Interviewer: The target is a PPOX class F420-dependent enzyme from Actinomycetota: MAGRGGWYGGGVSETIMLPESLRTLVESGPMAHLSTVNADGSPQVSVIWIGLDGQDLVSGHQHSGVKIRNMERDPRVVLSFDAPRVPGTFLDENAVLRARAVVEPTDNAWDLLDRLAKVYIGPEATFPVERRPGFIVRYKIERIGGVGPWA

The starting design is an 85-residue minibinder: VRYRRPGILVVMVESQPADPDDVERRRSLAVLVFPDGPRARIGIVLFDGDGDPVAVIPPKLVVPNSRVEAAIDAIIAEFRRRYDR

Where do they meet?

Designer: The binder's strands and loops cover the target's strand residues Val47 and Trp49, helix residues Tyr120 and Ile121, and the loop from Glu124 to Val129. Binder aspartates face the target's Lys67. All structures and effects here are computed predictions, with no experiment to confirm them.

Interviewer: Binder Ala55, on strand 5, grazes the target's Met31. Is predicted binding better after A55S, or not?

Designer: Better, yes, and this becomes the current lead. Serine still only grazes Met31, so the contacts don't explain the gain.

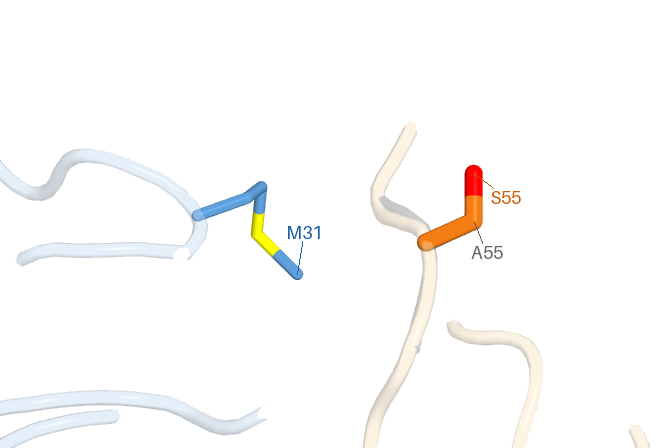
A55S beside target Met31, with the old side chain gray, the new one orange and target residues blue. Only one of the repeated predictions is pictured each time, with dashes for its possible hydrogen bonds; the text goes by what most predictions agree on, which may be fewer bonds.

Interviewer: Its neighbour Val54 rests against the target's Val47. Could you say whether V54I is favourable?

Designer: Neutral in the prediction, so the lead stays. Isoleucine meets the same Val47, and its extra carbon apparently adds nothing useful.

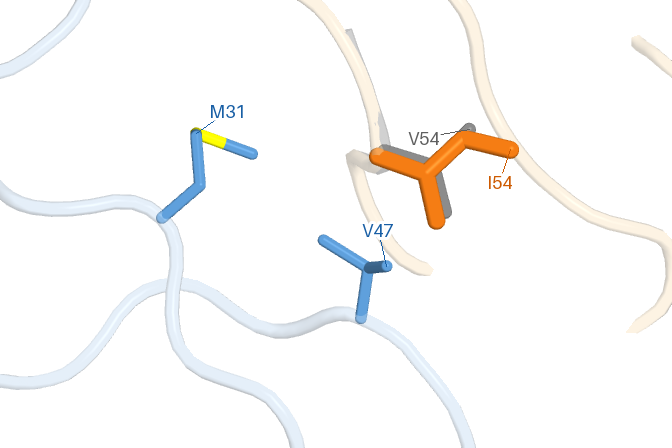
V54I with target Met31 and Val47.

Interviewer: Ala30, on strand 3, lies against the target's Pro128. True or false: A30L is predicted to bind less tightly than the current lead.

Designer: True, by a wide margin. Leucine still meets Pro128, but binder Arg5 loses its hydrogen bond to the target's Val129 backbone. The larger side chain probably pushes that loop out of position.

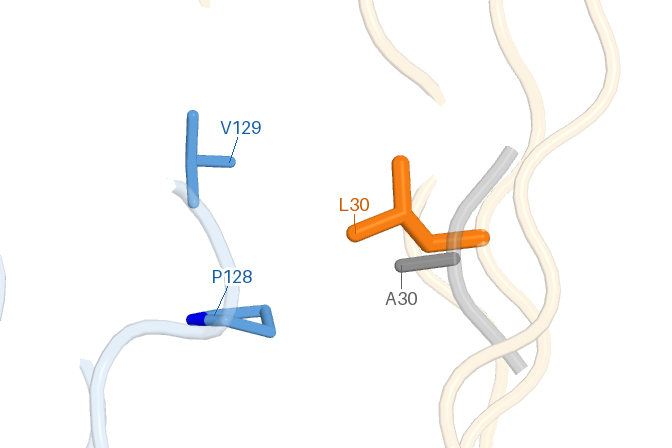
A30L with target Pro128 and Val129.

Interviewer: Loop residue Pro59 touches the target's Ile121, while helix residue Ile72 has no steady target contact. Does P59T+I72V improve predicted binding?

Designer: No, it's worse. Neither new residue holds a target contact. The binder also loses the hydrogen bonds from Tyr3 and Arg5 to the target's backbone, and Val56's contact with target Trp49. Removing proline may loosen the loop, but I can't separate the two changes.

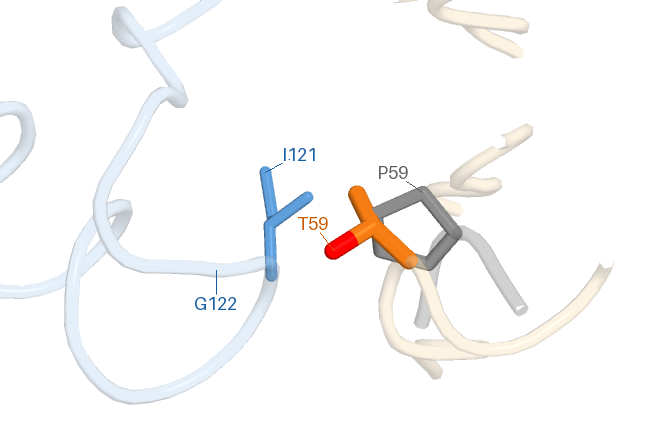
P59T with target Ile121 and Gly122.

Interviewer: Ile8, on strand 2, brushes the target's Thr126, and loop residue Pro53 sits against its Trp49. Is I8V+P53Y favourable?

Designer: No, it's predicted to be strongly unfavourable. Val8 loses touch, while Tyr53 spreads across target Val47, Ile48 and Trp49. Binder Val10 and Val54 lose their packing, and Asp50 its salt bridge to target Lys67. The bulky ring may displace its neighbours, though either change could contribute.

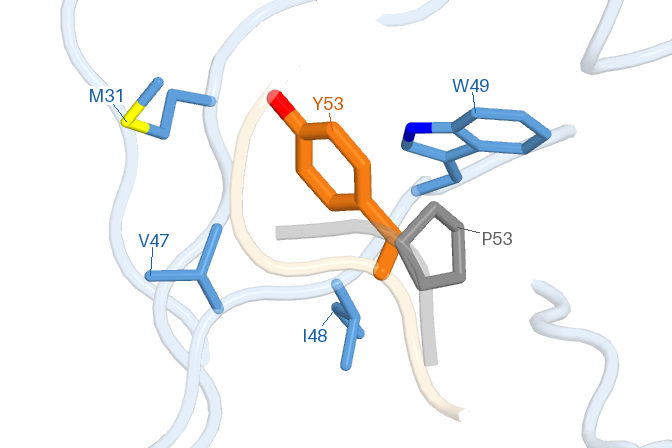
P53Y with target Met31, Val47, Ile48 and Trp49.

Interviewer: In the lead, loop residue Asp50 touches the target's Gly65 and pairs with its Lys67. True or false: D50T weakens predicted binding.

Designer: False; it's roughly equal, and the lead stays. Threonine only skims target His63, Ser64 and Gly65, and binder Asp48 loses its Lys67 salt bridge too. Those two charge pairs seem dispensable here, perhaps because water competes for them.

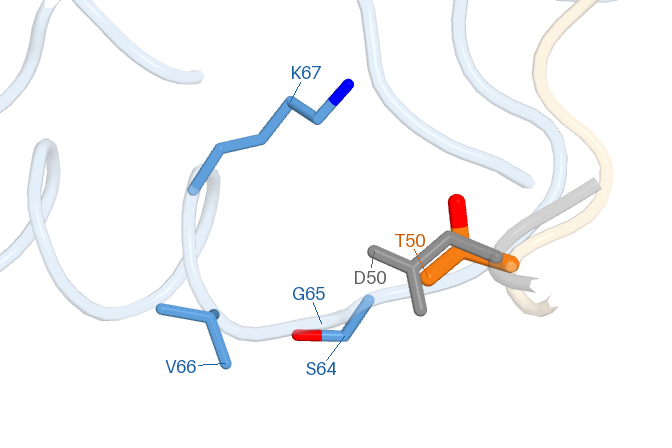
D50T with target Ser64, Gly65, Val66 and Lys67.

Interviewer: Arg5, on strand 1, hydrogen-bonds to the backbone of target Phe127 and Val129, and Val54 meets target Val47. Is predicted binding better after R5I+V54A?

Designer: Not better; about unchanged, so neither is kept. Ile5 lies against target Thr126, and Ala54 just reaches Met31 and Val47. Binder Asp50 gains contact with target Val66 and a hydrogen bond to the Lys67 backbone. Gains and losses may cancel.

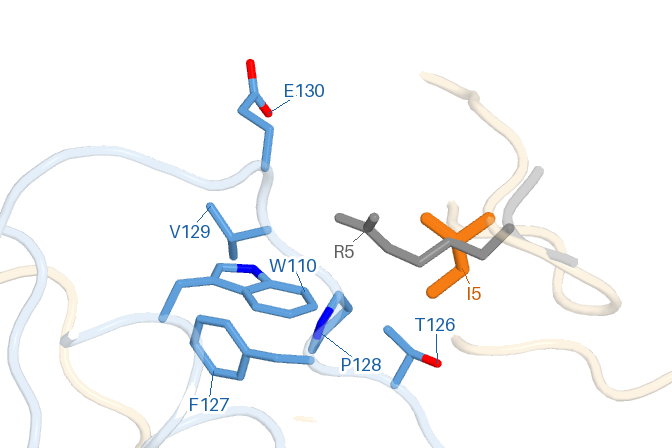
R5I with target Trp110 and the stretch from Thr126 to Glu130.

Interviewer: Val56, on strand 5, nestles against the target's Trp49 and Ile121. Would you call V56I favourable?

Designer: No, the prediction is unfavourable. Isoleucine keeps both contacts and adds target Met31 and Tyr120. Touching more residues needn't mean fitting better, and I suspect valine already fills the space.

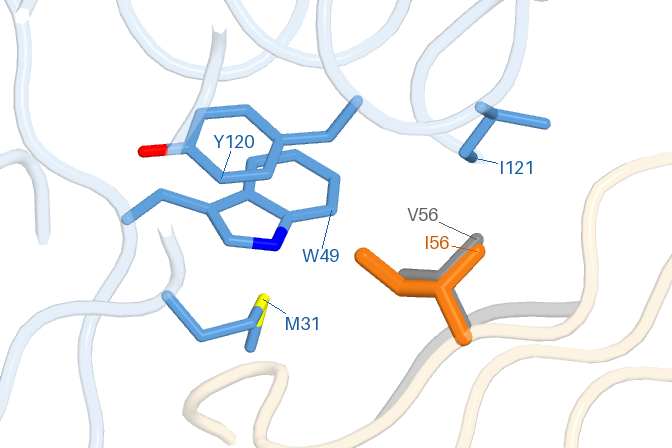
V56I with target Met31, Trp49, Tyr120 and Ile121.

Interviewer: Loop residue Pro58 lightly touches the target's Tyr120 and Ile121, near Val56's patch. True or false: V56I+P58V is expected to bind less tightly than the lead.

Designer: True, much less tightly. Val58 makes similar light contacts, but Ile56 now rests only on Tyr120, and binder Arg5 loses its bond to target Val129. This is worse than V56I alone, suggesting that proline's rigidity helps position the strand.

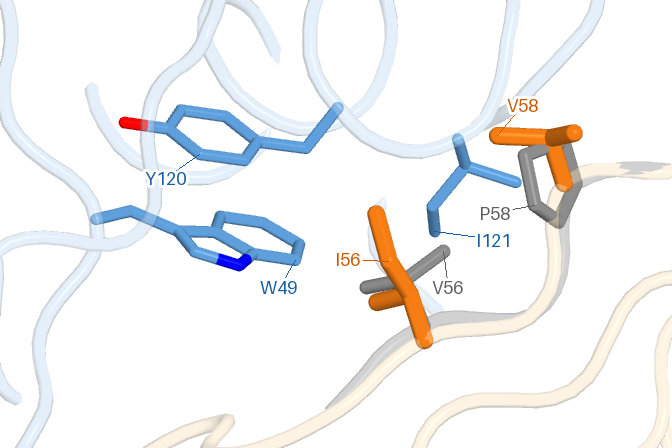
V56I+P58V with target Trp49, Tyr120 and Ile121.

Interviewer: Arg41, on strand 4, forms a salt bridge with the target's Glu124. With Val56 again starting against Trp49 and Ile121, is predicted binding better after R41E+V56I, or not?

Designer: Not. It's far worse. Glu41 has no steady contact, Ile56 meets target Tyr120 and Ile121 without Trp49, and Arg5's bond to Val129 goes. The drop exceeds that of V56I alone, plausibly because the charge reversal turns attraction to Glu124 into repulsion.

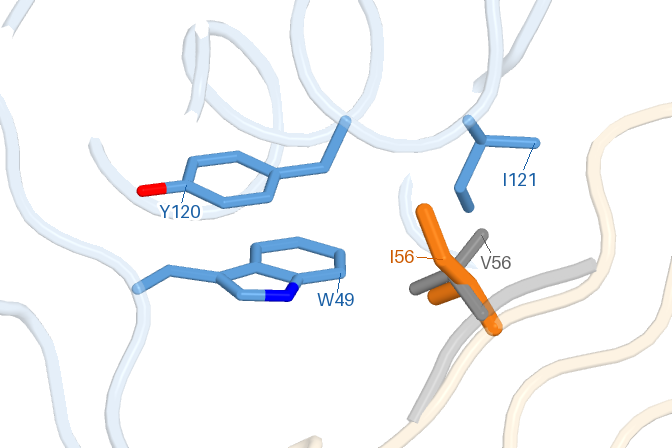
V56I with target Trp49, Tyr120 and Ile121.

Interviewer: Val54 and Pro59 contact the target's Val47 and Ile121 respectively. Is V54F+P59W favourable?

Designer: No, it's modelled as unfavourable. Phe54 keeps Val47, while Trp59 covers target Ile121, Gly122 and Ala125 and hydrogen-bonds to Glu124. Binder Val45 and Asp50 gain contacts too. None of that explains the decline, and neither change can be singled out.

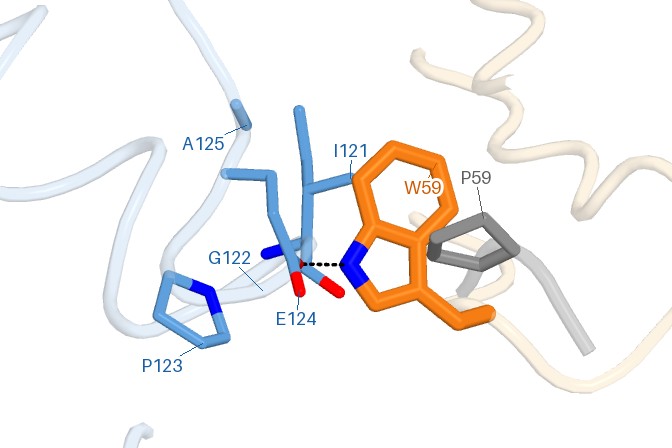
P59W with the target stretch from Ile121 to Ala125.

Interviewer: Take Val56 again, against target Trp49 and Ile121. True or false: V56T is predicted to bind less tightly than the lead.

Designer: True. Threonine hydrogen-bonds to Trp49 and touches Tyr120 and Ile121. It is about valine's size, so the likely cost is putting a hydroxyl in a greasy patch, which one hydrogen bond may not repay.

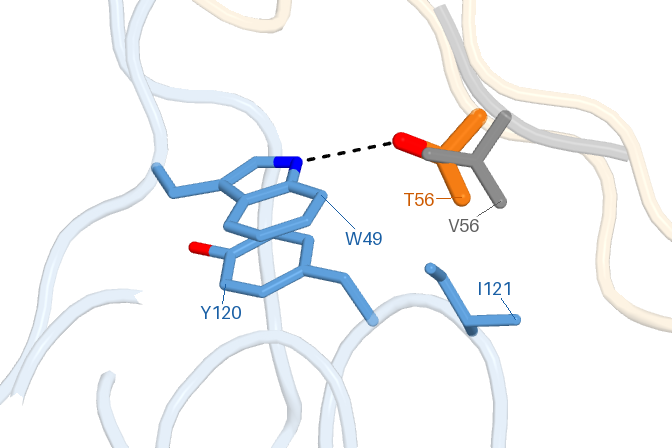
V56T with target Trp49, Tyr120 and Ile121.

Interviewer: And P59L, replacing the proline against target Ile121? Is predicted binding better?

Designer: No, worse. Leucine touches target Ile121 and Ala125 and makes a backbone-to-backbone hydrogen bond with Ile121. Every Pro59 replacement so far has come in a weaker design, so the ring's restraint on the loop may matter more than added contacts.

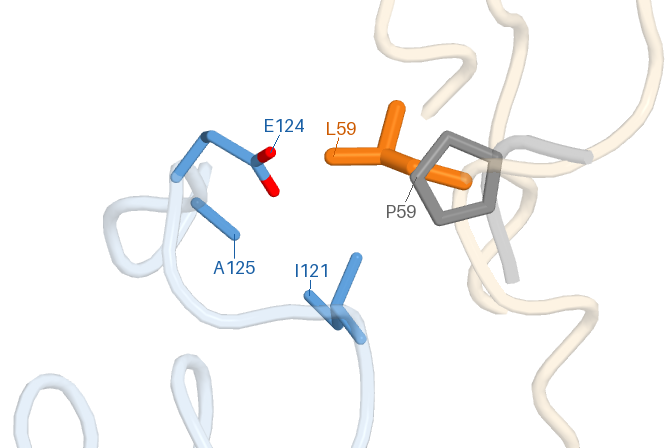
P59L with target Ile121, Glu124 and Ala125.

Interviewer: Ser55 grazes the target's Met31, beside Val56 on Trp49 and Ile121. Could you say whether S55A+V56T is favourable?

Designer: It's strongly unfavourable in the prediction. Ala55 still grazes Met31, Thr56 keeps only Ile121, and binder Leu32 loses target Pro128. Faring worse than V56T alone supports serine at 55, though its role remains unclear.

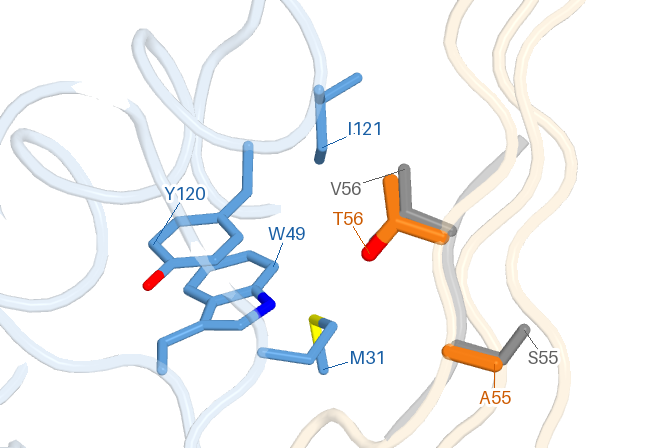
S55A+V56T with target Met31, Trp49, Tyr120 and Ile121.

Interviewer: Arg5 bonds to the target's Phe127 and Val129 backbone, and Val54 touches its Val47. True or false: R5I+V54G is expected to bind less tightly than the lead.

Designer: False; it's predicted to bind more tightly and becomes the current lead. Ile5 rests on target Thr126, and the Gly54 backbone hydrogen-bonds to target Trp49. Binder Tyr3 gains packing with Pro128 as Ala30 loses it, and Asp50 gains the same contacts as in R5I+V54A.

That neutral design differs only at position 54, which points to glycine, at least alongside Ile5. Having no side chain probably lets the backbone approach Trp49.

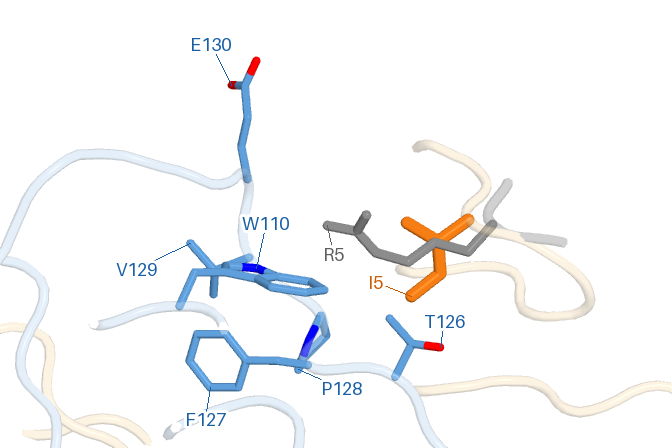
R5I with target Trp110 and the stretch from Thr126 to Glu130.

Interviewer: Loop residue Pro6 has no steady target contact. Is predicted binding better after P6D, or not?

Designer: Better, yes, so this is now the current lead. Aspartate touches and hydrogen-bonds to the target's Thr126. Binder Ile5 gains target Val129, although Tyr3 loses its packing with Pro128. A short hydrogen-bond acceptor suits a threonine hydroxyl and probably secures this edge.

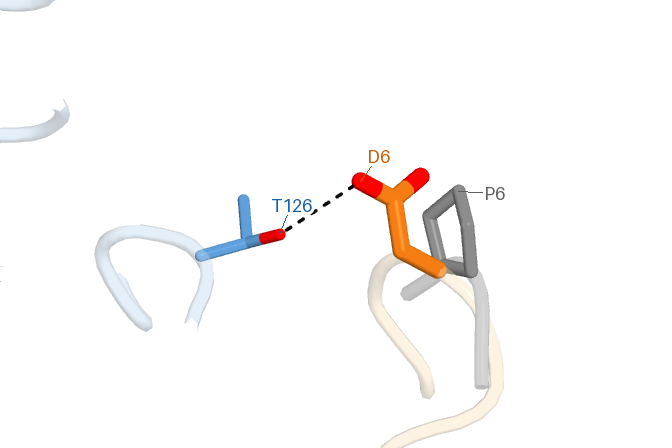
P6D with target Thr126.

Interviewer: In this lead, Val56 contacts the target's Trp49, Tyr120 and Ile121. Is V56W favourable?

Designer: No, it's predicted to be much worse. Tryptophan reaches target Met31, Val47, Trp49 and Tyr120 but loses Ile121. Binder Ile8 and Ala30 gain contacts, while Ile5, Asp6 and Pro53 lose packing with target Val129, Thr126 and Phe127 respectively. The large ring probably shifts the binder on the site.

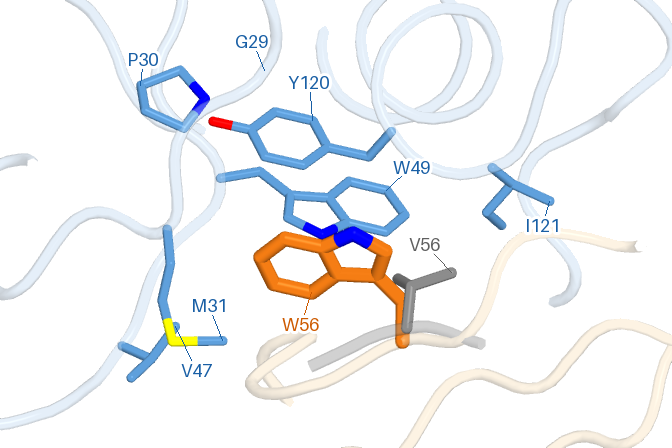
V56W with target Met31, Val47, Trp49, Tyr120 and Ile121.

Interviewer: Which design comes out best overall?

Designer: The one carrying R5I+P6D+V54G+A55S. Its predicted binding is far better than the start's, and its interface is modelled with confidence. Its sequence is: VRYRIDGILVVMVESQPADPDDVERRRSLAVLVFPDGPRARIGIVLFDGDGDPGSVIPPKLVVPNSRVEAAIDAIIAEFRRRYDR

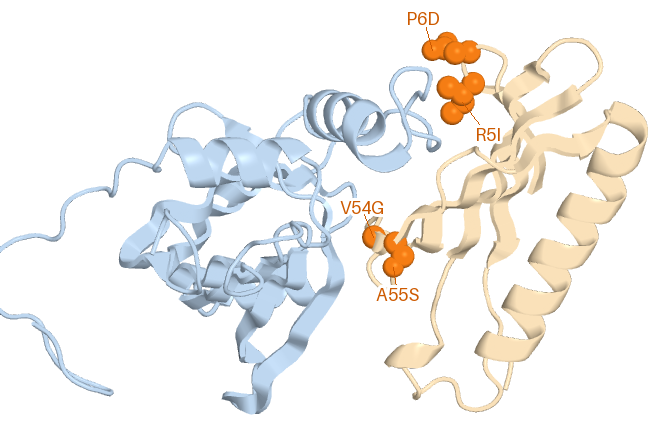
The final complex, with the target pale blue, the binder pale orange and side chains that differ from the start as orange spheres.

Interviewer: What does this target want from a binder?

Designer: The predictions favour a close hydrophobic fit over the target's Trp49, Tyr120 and Ile121. On the binder, that means valine at 56, prolines retained at 53, 58 and 59, glycine at 54 for a backbone bond to Trp49, and serine at 55.

Along the target's Glu124 to Val129 loop, the preferred design uses nonpolar Ile5, Val10, Leu32, Phe34 and Phe47, with a small alanine at 30. Hydrogen bonds run from binder Tyr3 to the Pro128 backbone and from Asp6 to Thr126. A positive residue at 41 suits target Glu124. Binder Asp48, Asp50 and Asp52 pair with target Lys67, although threonine is tolerated at 50.

The predictions argue against extra bulk at 30 or 56, a polar group at 56, a negative charge at 41, and trading the loop proline at 59 for a side chain that merely touches more of the target.